# Shaping a nanobody against ClpS, swap by swap

The target is the bacterial Clp protease adaptor protein ClpS: MSTREKTSEDLLVDEKLVSQKEIVLYNDDVNTFDHVIETLIYACEHTPEQAEQCSLIVHYNGKCTVKTGPYNDLKPRCTMLLDAGLNAEII

The starting binder is a 115-residue nanobody: QLQLVESGGGLVQAGGSMRLSCAASRNIKYISMGWHRQAPGKQRELVAKILIEWKKYADSVKGRFTISRDNTKNTVYLQMNSLKVEDTAVYYCAAFDFRTREEYWGQGTQVTVSS

Predicted complex (target, then binder):
Amino acid sequence: MSTREKTSEDLLVDEKLVSQKEIVLYNDDVNTFDHVIETLIYACEHTPEQAEQCSLIVHYNGKCTVKTGPYNDLKPRCTMLLDAGLNAEII
Amino acid sequence: QLQLVESGGGLVQAGGSMRLSCAASRNIKYISMGWHRQAPGKQRELVAKILIEWKKYADSVKGRFTISRDNTKNTVYLQMNSLKVEDTAVYYCAAFDFRTREEYWGQGTQVTVSS
């Protein structure tokens, strides 16, 4: 961690890098449970149990937060979900 | 490039057991691995797949077949118990790499179950 004085621009960048964002996965009627589960395990590093639970939550409740963290970590993970044909976003 | 080499096939009597192995040429920890089979005159069908510890089986083999992996040996196994004549097929090891979206196949190993 740097000890030098920070400008307001530096503070904004630091806050964005450490800010907690969420990937939210939304339900769709196209993708199978197996596909969603495998994609969550790979992209979000879910345990099998997490991925199965999230897929059920998405199916029955319409959406599920599948990962939290700083934007720089979530962006590549969200891209993997989108590339797999899932409906996801960072909020 | 991922190379897959199956072994362990052969002739077995109905009711018997057999274990197939699939050695991969590199680390398979984050690769979806599976076994498919193709009987004469039929289309290739999924038998089992594994990603990390998540496993899925075809209904026709549930309770009889077990898929497992040893990441230190880059090897996937299919333990086949209570074999039936209808399990006779060429068994193929398959891999899917989500990172590259590339699919890889072994050359297959024959399993023959005699009555």

The site on ClpS is helical, with acidic Asp34, Glu38 and Glu52 around the greasier Ile37, Ile41, Tyr42 and Pro48. The nanobody meets it mainly through its CDR2 and CDR3 loops. Numbering runs sequentially along each chain, without an antibody scheme.

Every structure and binding outcome here is computed rather than measured. Each round modifies the best design so far and is compared with it.

## CDR2 and the helical face

Round 1. The binder's Ile52 rests against target Ile41. With I52G, is predicted binding tightened or loosened?

Result: Loosened, by the look of the prediction. The variant cannot be placed reliably, but glycine probably gives up a hydrophobic contact and makes the loop floppier.

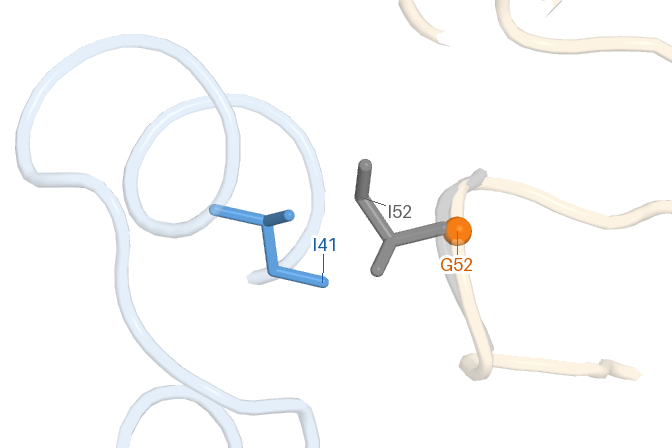
I52G beside target Ile41, with the old side chain in gray, the new residue in orange and the target in blue. Only one of the repeated predictions is pictured each time, with dashes for its possible hydrogen bonds; only those that persist from model to model count as bonds in the text.

Round 2. The binder's Trp54 spans target Asp34, Ile37, Glu38, Ile41, Pro48 and Glu52, hydrogen-bonding to the last. Should the W54I variant be expected to bind more or less avidly?

Result: Less avidly, as modelled. Its contacts are uncertain, though isoleucine offers neither the broad ring nor its hydrogen-bond donor.

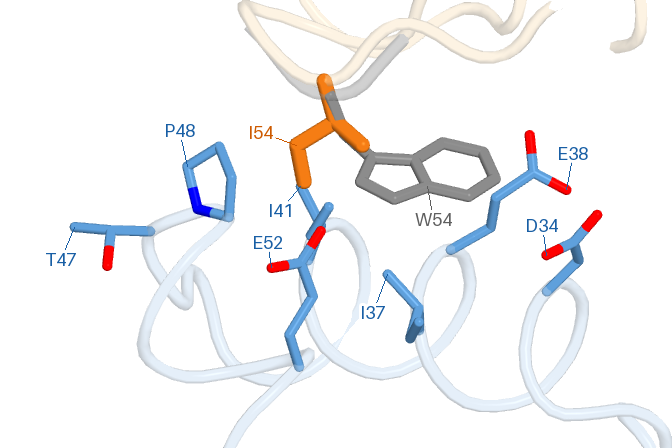
W54I laid onto the earlier pose, with target residues including Ile37, Ile41 and Glu52.

Round 3. The binder's Glu53 only grazes target Pro48. Would E53V disrupt modelled binding?

Result: Yes, predicted binding suffers, and no clear pose emerges. So faint a contact does not explain the loss.

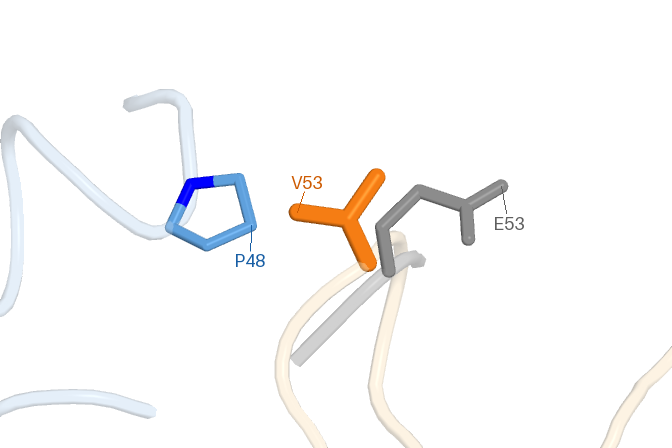
E53V laid onto the earlier pose beside target Pro48.

Round 4. The binder's Lys56 forms a salt bridge with target Asp34. Does K56Y tighten or loosen the computed grip?

Result: The computed grip loosens. Tyrosine's placement is unresolved, but losing the positive partner for that aspartate is a likely cost.

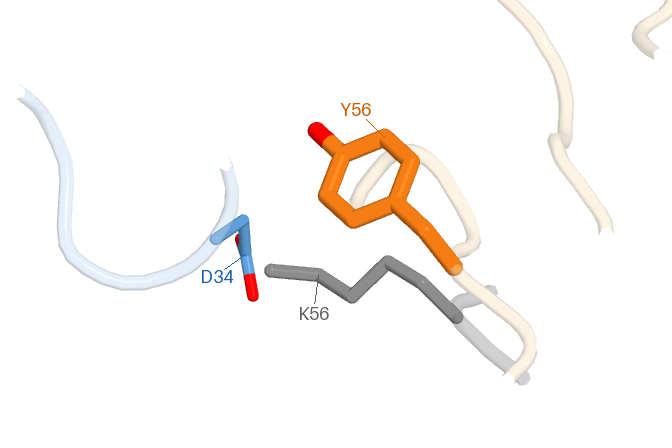
K56Y beside target Asp34.

## Around the target's Glu38 and Tyr42

Round 5. The binder's Ser32 hydrogen-bonds to target Glu38, while its Arg101 brushes target Asp83 and Ala84. Is S32R/R101N predicted to bind more or less avidly?

Result: Less avidly, in a prediction with no dependable pose. Arginine may be too long for serine's space, though either swap could be responsible.

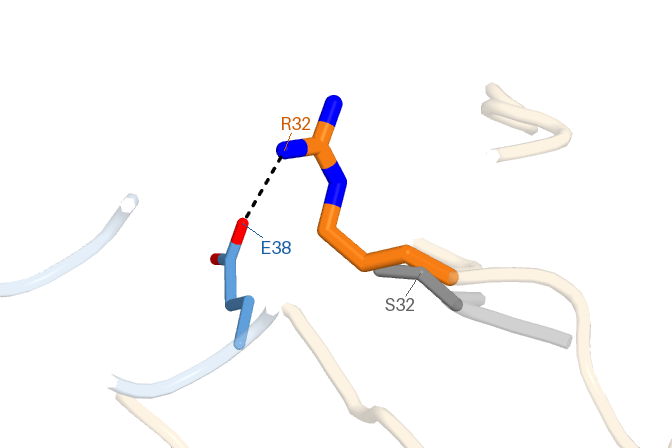
S32R beside target Glu38.

Round 6. The binder's Phe98 lies against target Glu38 and Tyr42. Would F98Y disrupt predicted binding?

Result: Yes, modelled binding is disrupted. The geometry is unclear, but the added hydroxyl may be hard to accommodate on the tip of a rigid ring.

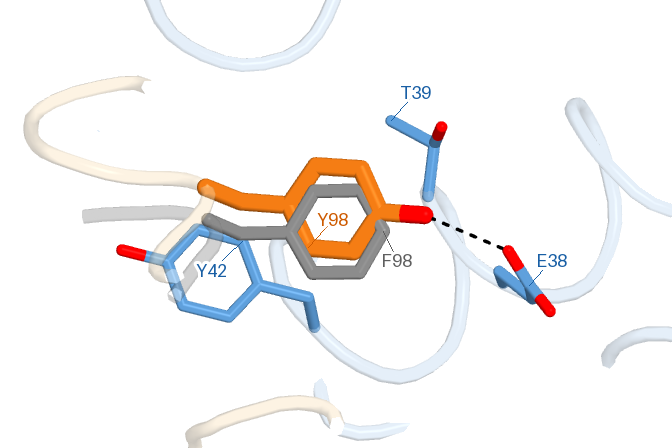
F98Y with target Glu38, Thr39 and Tyr42.

Round 7. The binder's Leu51 touches target Ile41 and Glu38, the hydrogen-bond partner of binder Ser32. With S32Y/L51W, is modelled binding tighter or looser?

Result: Looser, the prediction suggests, without settling on an arrangement. Two much larger side chains may crowd the same glutamate, and their effects cannot be separated.

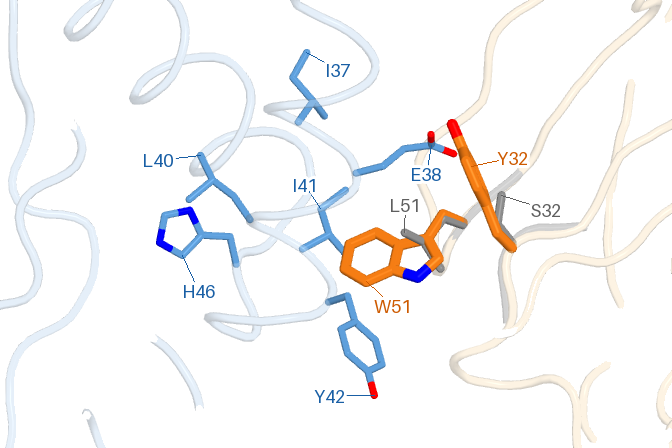
S32Y/L51W laid onto the earlier pose, with target residues including Glu38, Ile41 and Tyr42.

Round 8. L51K puts a charge where the binder's leucine meets target Glu38 and Ile41. Should we expect more or less avid binding?

Result: Less avid binding is predicted, with no trustworthy contacts. Despite the nearby acid, this position may need a nonpolar surface facing the isoleucine.

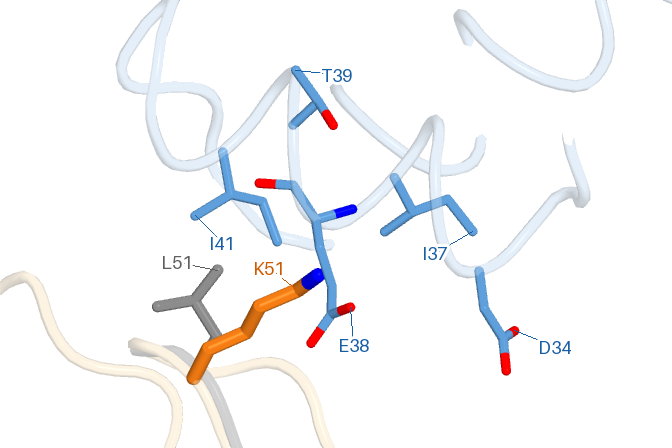
L51K laid onto the earlier pose, with target residues including Asp34, Glu38 and Ile41.

## The target's Ile41 and the Asp83 edge

Round 9. Back at the binder's Ile52, the contact is target Ile41. Would I52Y disrupt computed binding?

Result: Yes, it is predicted to weaken, and the pose is uncertain. Since glycine also loses, the position may prefer a medium-sized hydrophobic side chain.

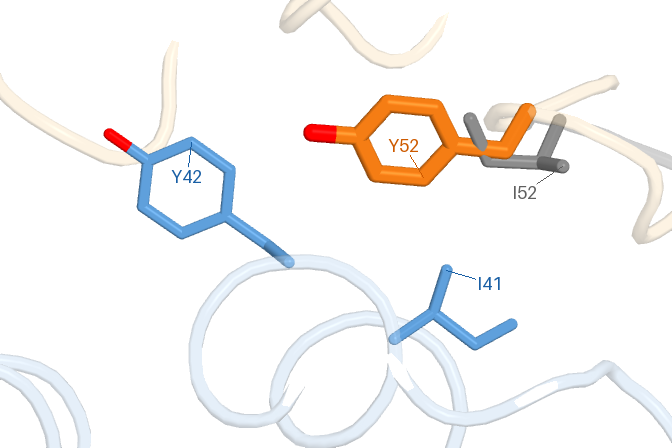
I52Y with target Ile41 and Tyr42.

Round 10. The binder's Arg101 just reaches target Asp83 and Ala84. Does R101F tighten or loosen predicted binding?

Result: It loosens, as computed. No firm pose shows why, though a greasy ring may be a poor neighbor for this acidic edge.

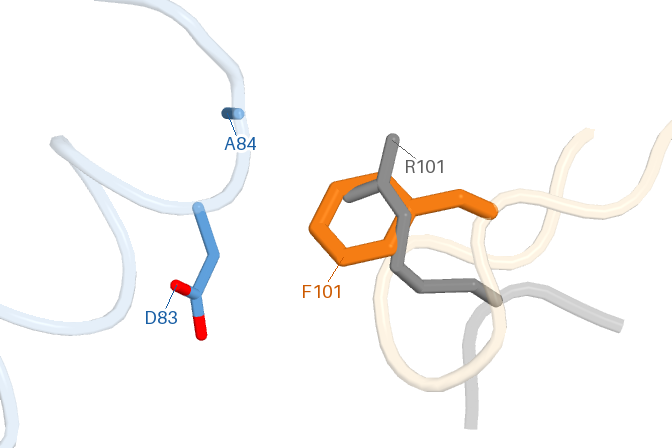
R101F with target Asp83 and Ala84.

Round 11. The binder's Ile52 and Trp54 share target Ile41, with the tryptophan also covering the surrounding patch. Is I52V/W54L expected to bind more or less avidly?

Result: Less avidly, by the calculation, which leaves the contacts undetermined. Both swaps trim hydrophobic surface, and round 2 makes the missing tryptophan a plausible contributor.

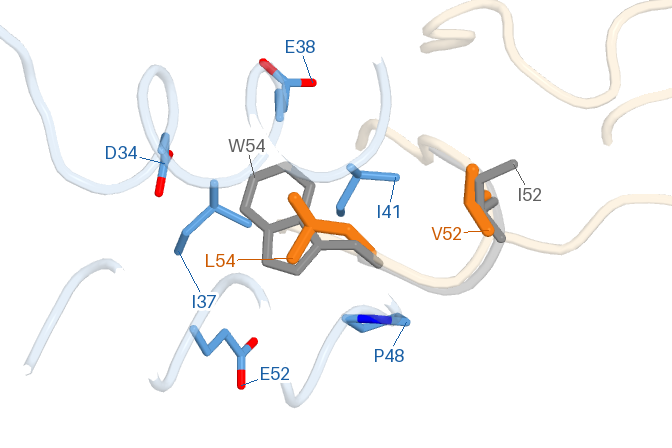
I52V/W54L laid onto the earlier pose, with target residues including Ile37, Ile41 and Pro48.

## Where CDR2 faces the target's Glu38

Round 12. The binder's Lys49 lies against target Glu38 and forms a salt bridge with it. Would K49H disrupt modelled binding?

Result: Yes, predicted binding is disrupted. Histidine cannot be located with confidence, but being shorter and mostly neutral, it probably replaces lysine poorly.

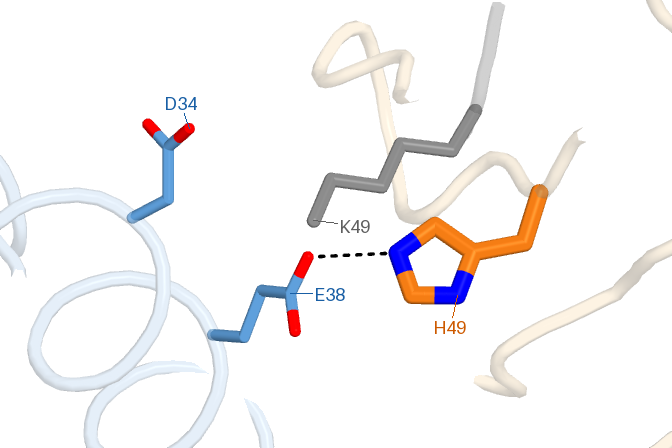
K49H with target Asp34 and Glu38.

Round 13. The binder's Lys49 and Leu51 both meet target Glu38, and the leucine also meets target Ile41. With K49R/L51R, is computed binding tightened or loosened?

Result: Loosened, as modelled, so the starting design remains the best so far. The pose is unreliable and neither swap is isolated, though a charge at binder position 51 echoes round 8.

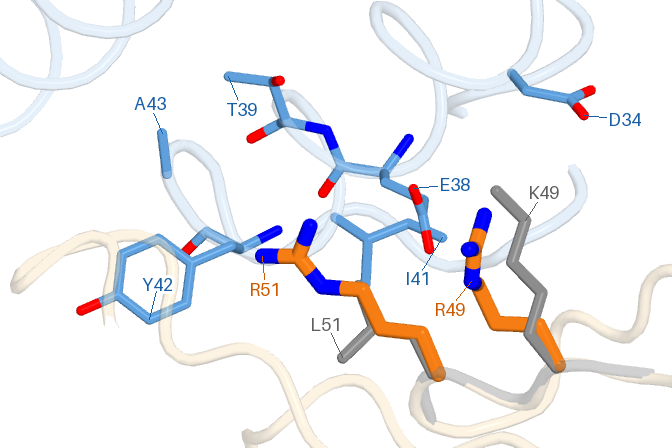
K49R/L51R laid onto the earlier pose, with target residues including Asp34, Glu38 and Ile41.

Round 14. The binder's Leu51 sits on target Glu38 and Ile41, while its Arg101 skims target Asp83 and Ala84. Is L51F/R101K predicted to bind more or less avidly?

Result: Far more avidly, in the prediction, and both swaps carry forward. Binder Phe51 keeps leucine's contacts and adds target Tyr42, while binder Lys101 settles against target Asp83. The binder's Lys49 loses its contact and salt bridge with target Glu38. A flat ring spanning the target's Ile41 and Tyr42 may outweigh that loss, but this round alone cannot divide the credit.

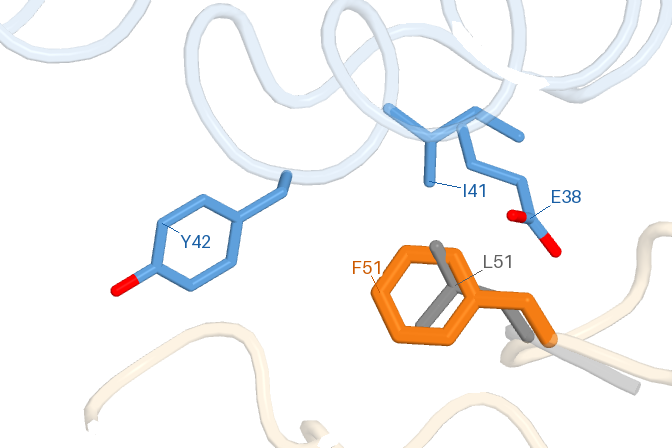
L51F with target Glu38, Ile41 and Tyr42.

## The aromatic contacts

Round 15. In the best design so far, binder Tyr30 leans on target Tyr42, and binder Trp54 retains its broad patch and hydrogen bond to target Glu52. Would Y30F/W54I disrupt predicted binding?

Result: Yes, modelled binding is far weaker, with no convincing pose. W54I already lost on its own, making it the likelier culprit, while the effect of Y30F stays unknown.

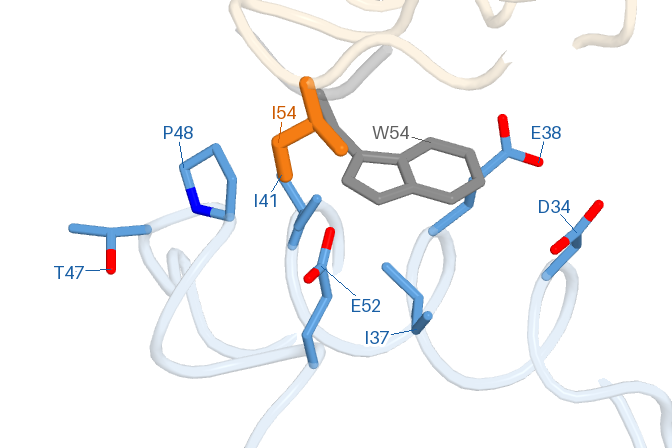
W54I laid onto the earlier pose, with target residues including Ile41, Pro48 and Glu52.

Round 16. The binder's Phe51 contacts target Glu38, Ile41 and Tyr42, and its Phe98 contacts target Glu38, Thr39 and Tyr42. Does F51H/F98K tighten or loosen the modelled grip?

Result: The predicted grip loosens greatly, and the new contacts are unclear. Making both side chains polar probably undermines the packing around target Tyr42, though either could dominate.

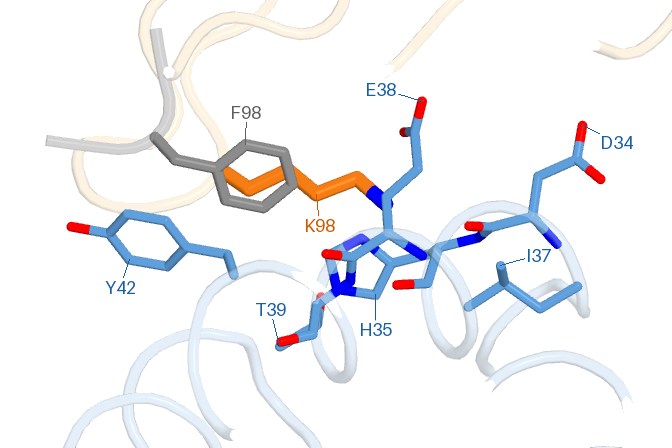
F98K laid onto the earlier pose, with target residues including Glu38, Thr39 and Tyr42.

Round 17. F51L restores leucine where the binder's ring meets target Glu38, Ile41 and Tyr42, leaving binder Lys101 in place. Should we expect more or less avid binding?

Result: Far less avid, as computed, with no secure placement. This isolates the binder's Phe51, since Lys101 cannot sustain the gain of round 14 without it. The ring's reach to target Tyr42 is a likely reason.

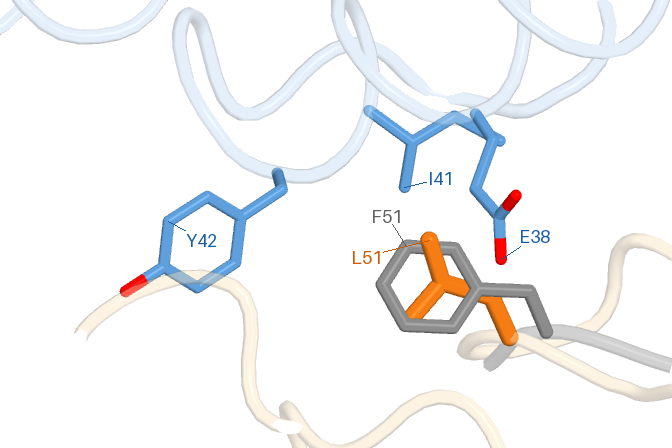
F51L with target Glu38, Ile41 and Tyr42.

## Along CDR3

Round 18. The binder's Phe98 presses against target Glu38, Thr39 and Tyr42. Would F98M disrupt computed binding?

Result: No, it enhances predicted binding, and the swap is kept. Binder Met98 touches the same residues, so the contacts alone do not explain the gain. A flexible, nonpolar chain may fit this surface more comfortably than phenylalanine or tyrosine.

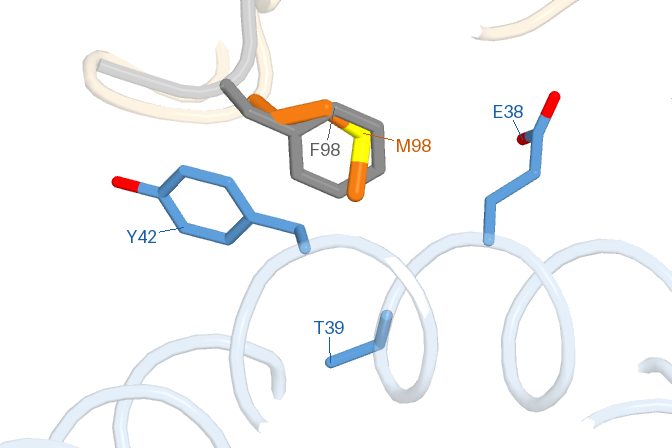
F98M with target Glu38, Thr39 and Tyr42.

Round 19. The binder's Lys101 rests on target Asp83. With K101Q, is modelled binding tightened or loosened?

Result: Tightened, by the look of the prediction, and the swap carries forward. Binder Gln101 meets target Ala84 instead, and binder Phe96 gains a contact with target His35. A neutral, polar side chain may let CDR3 sit more favorably, even with an acid close by.

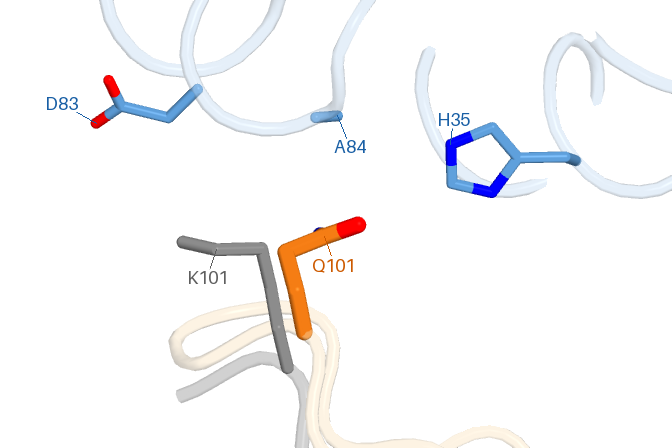
K101Q with target His35, Asp83 and Ala84.

## The whole interface

The best design overall carries L51F/F98M/R101Q relative to the start: QLQLVESGGGLVQAGGSMRLSCAASRNIKYISMGWHRQAPGKQRELVAKIFIEWKKYADSVKGRFTISRDNTKNTVYLQMNSLKVEDTAVYYCAAFDMRTQEEYWGQGTQVTVSS

Its predicted binding is far better than the starting design's, and its interface is modelled with confidence.

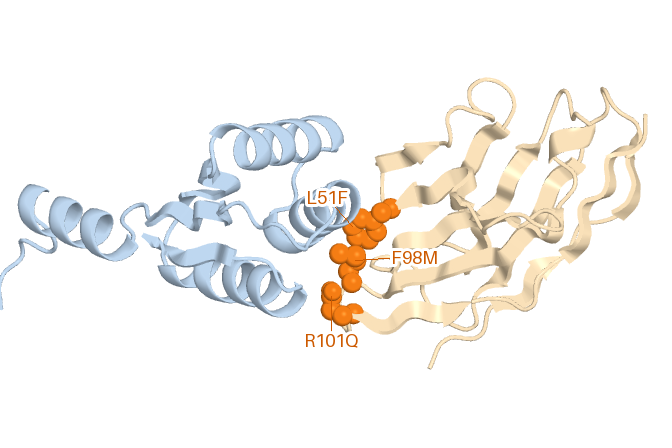
The whole complex, with ClpS in pale blue, the nanobody in pale orange and the side chains changed by L51F/F98M/R101Q as orange spheres.

The predictions favor a hydrophobic center in CDR2. That means tryptophan at binder position 54 for broad coverage and a hydrogen bond to target Glu52, phenylalanine at 51 to span target Ile41 and Tyr42, and isoleucine at 52 against target Ile41.

Around that center, they favor polar partners for the target's acids. The binder's small Ser32 hydrogen-bonds to target Glu38, and in the best design its Lys49 and Lys56 both form salt bridges with target Asp34. In CDR3, the preference is for flexible, nonpolar Met98 and neutral, polar Gln101. The binder's Tyr30 and Arg99 also flank target Tyr42, though neither is tested alone.

The predictions argue against shrinking the binder's Trp54, putting a positive charge at 51, or trading either of those lysines for a ring. They also disfavor glycine or tyrosine at binder position 52, valine at 53, tyrosine at 98 and phenylalanine at 101. Acidic as this site is, close nonpolar packing appears to serve it better than extra positive charge.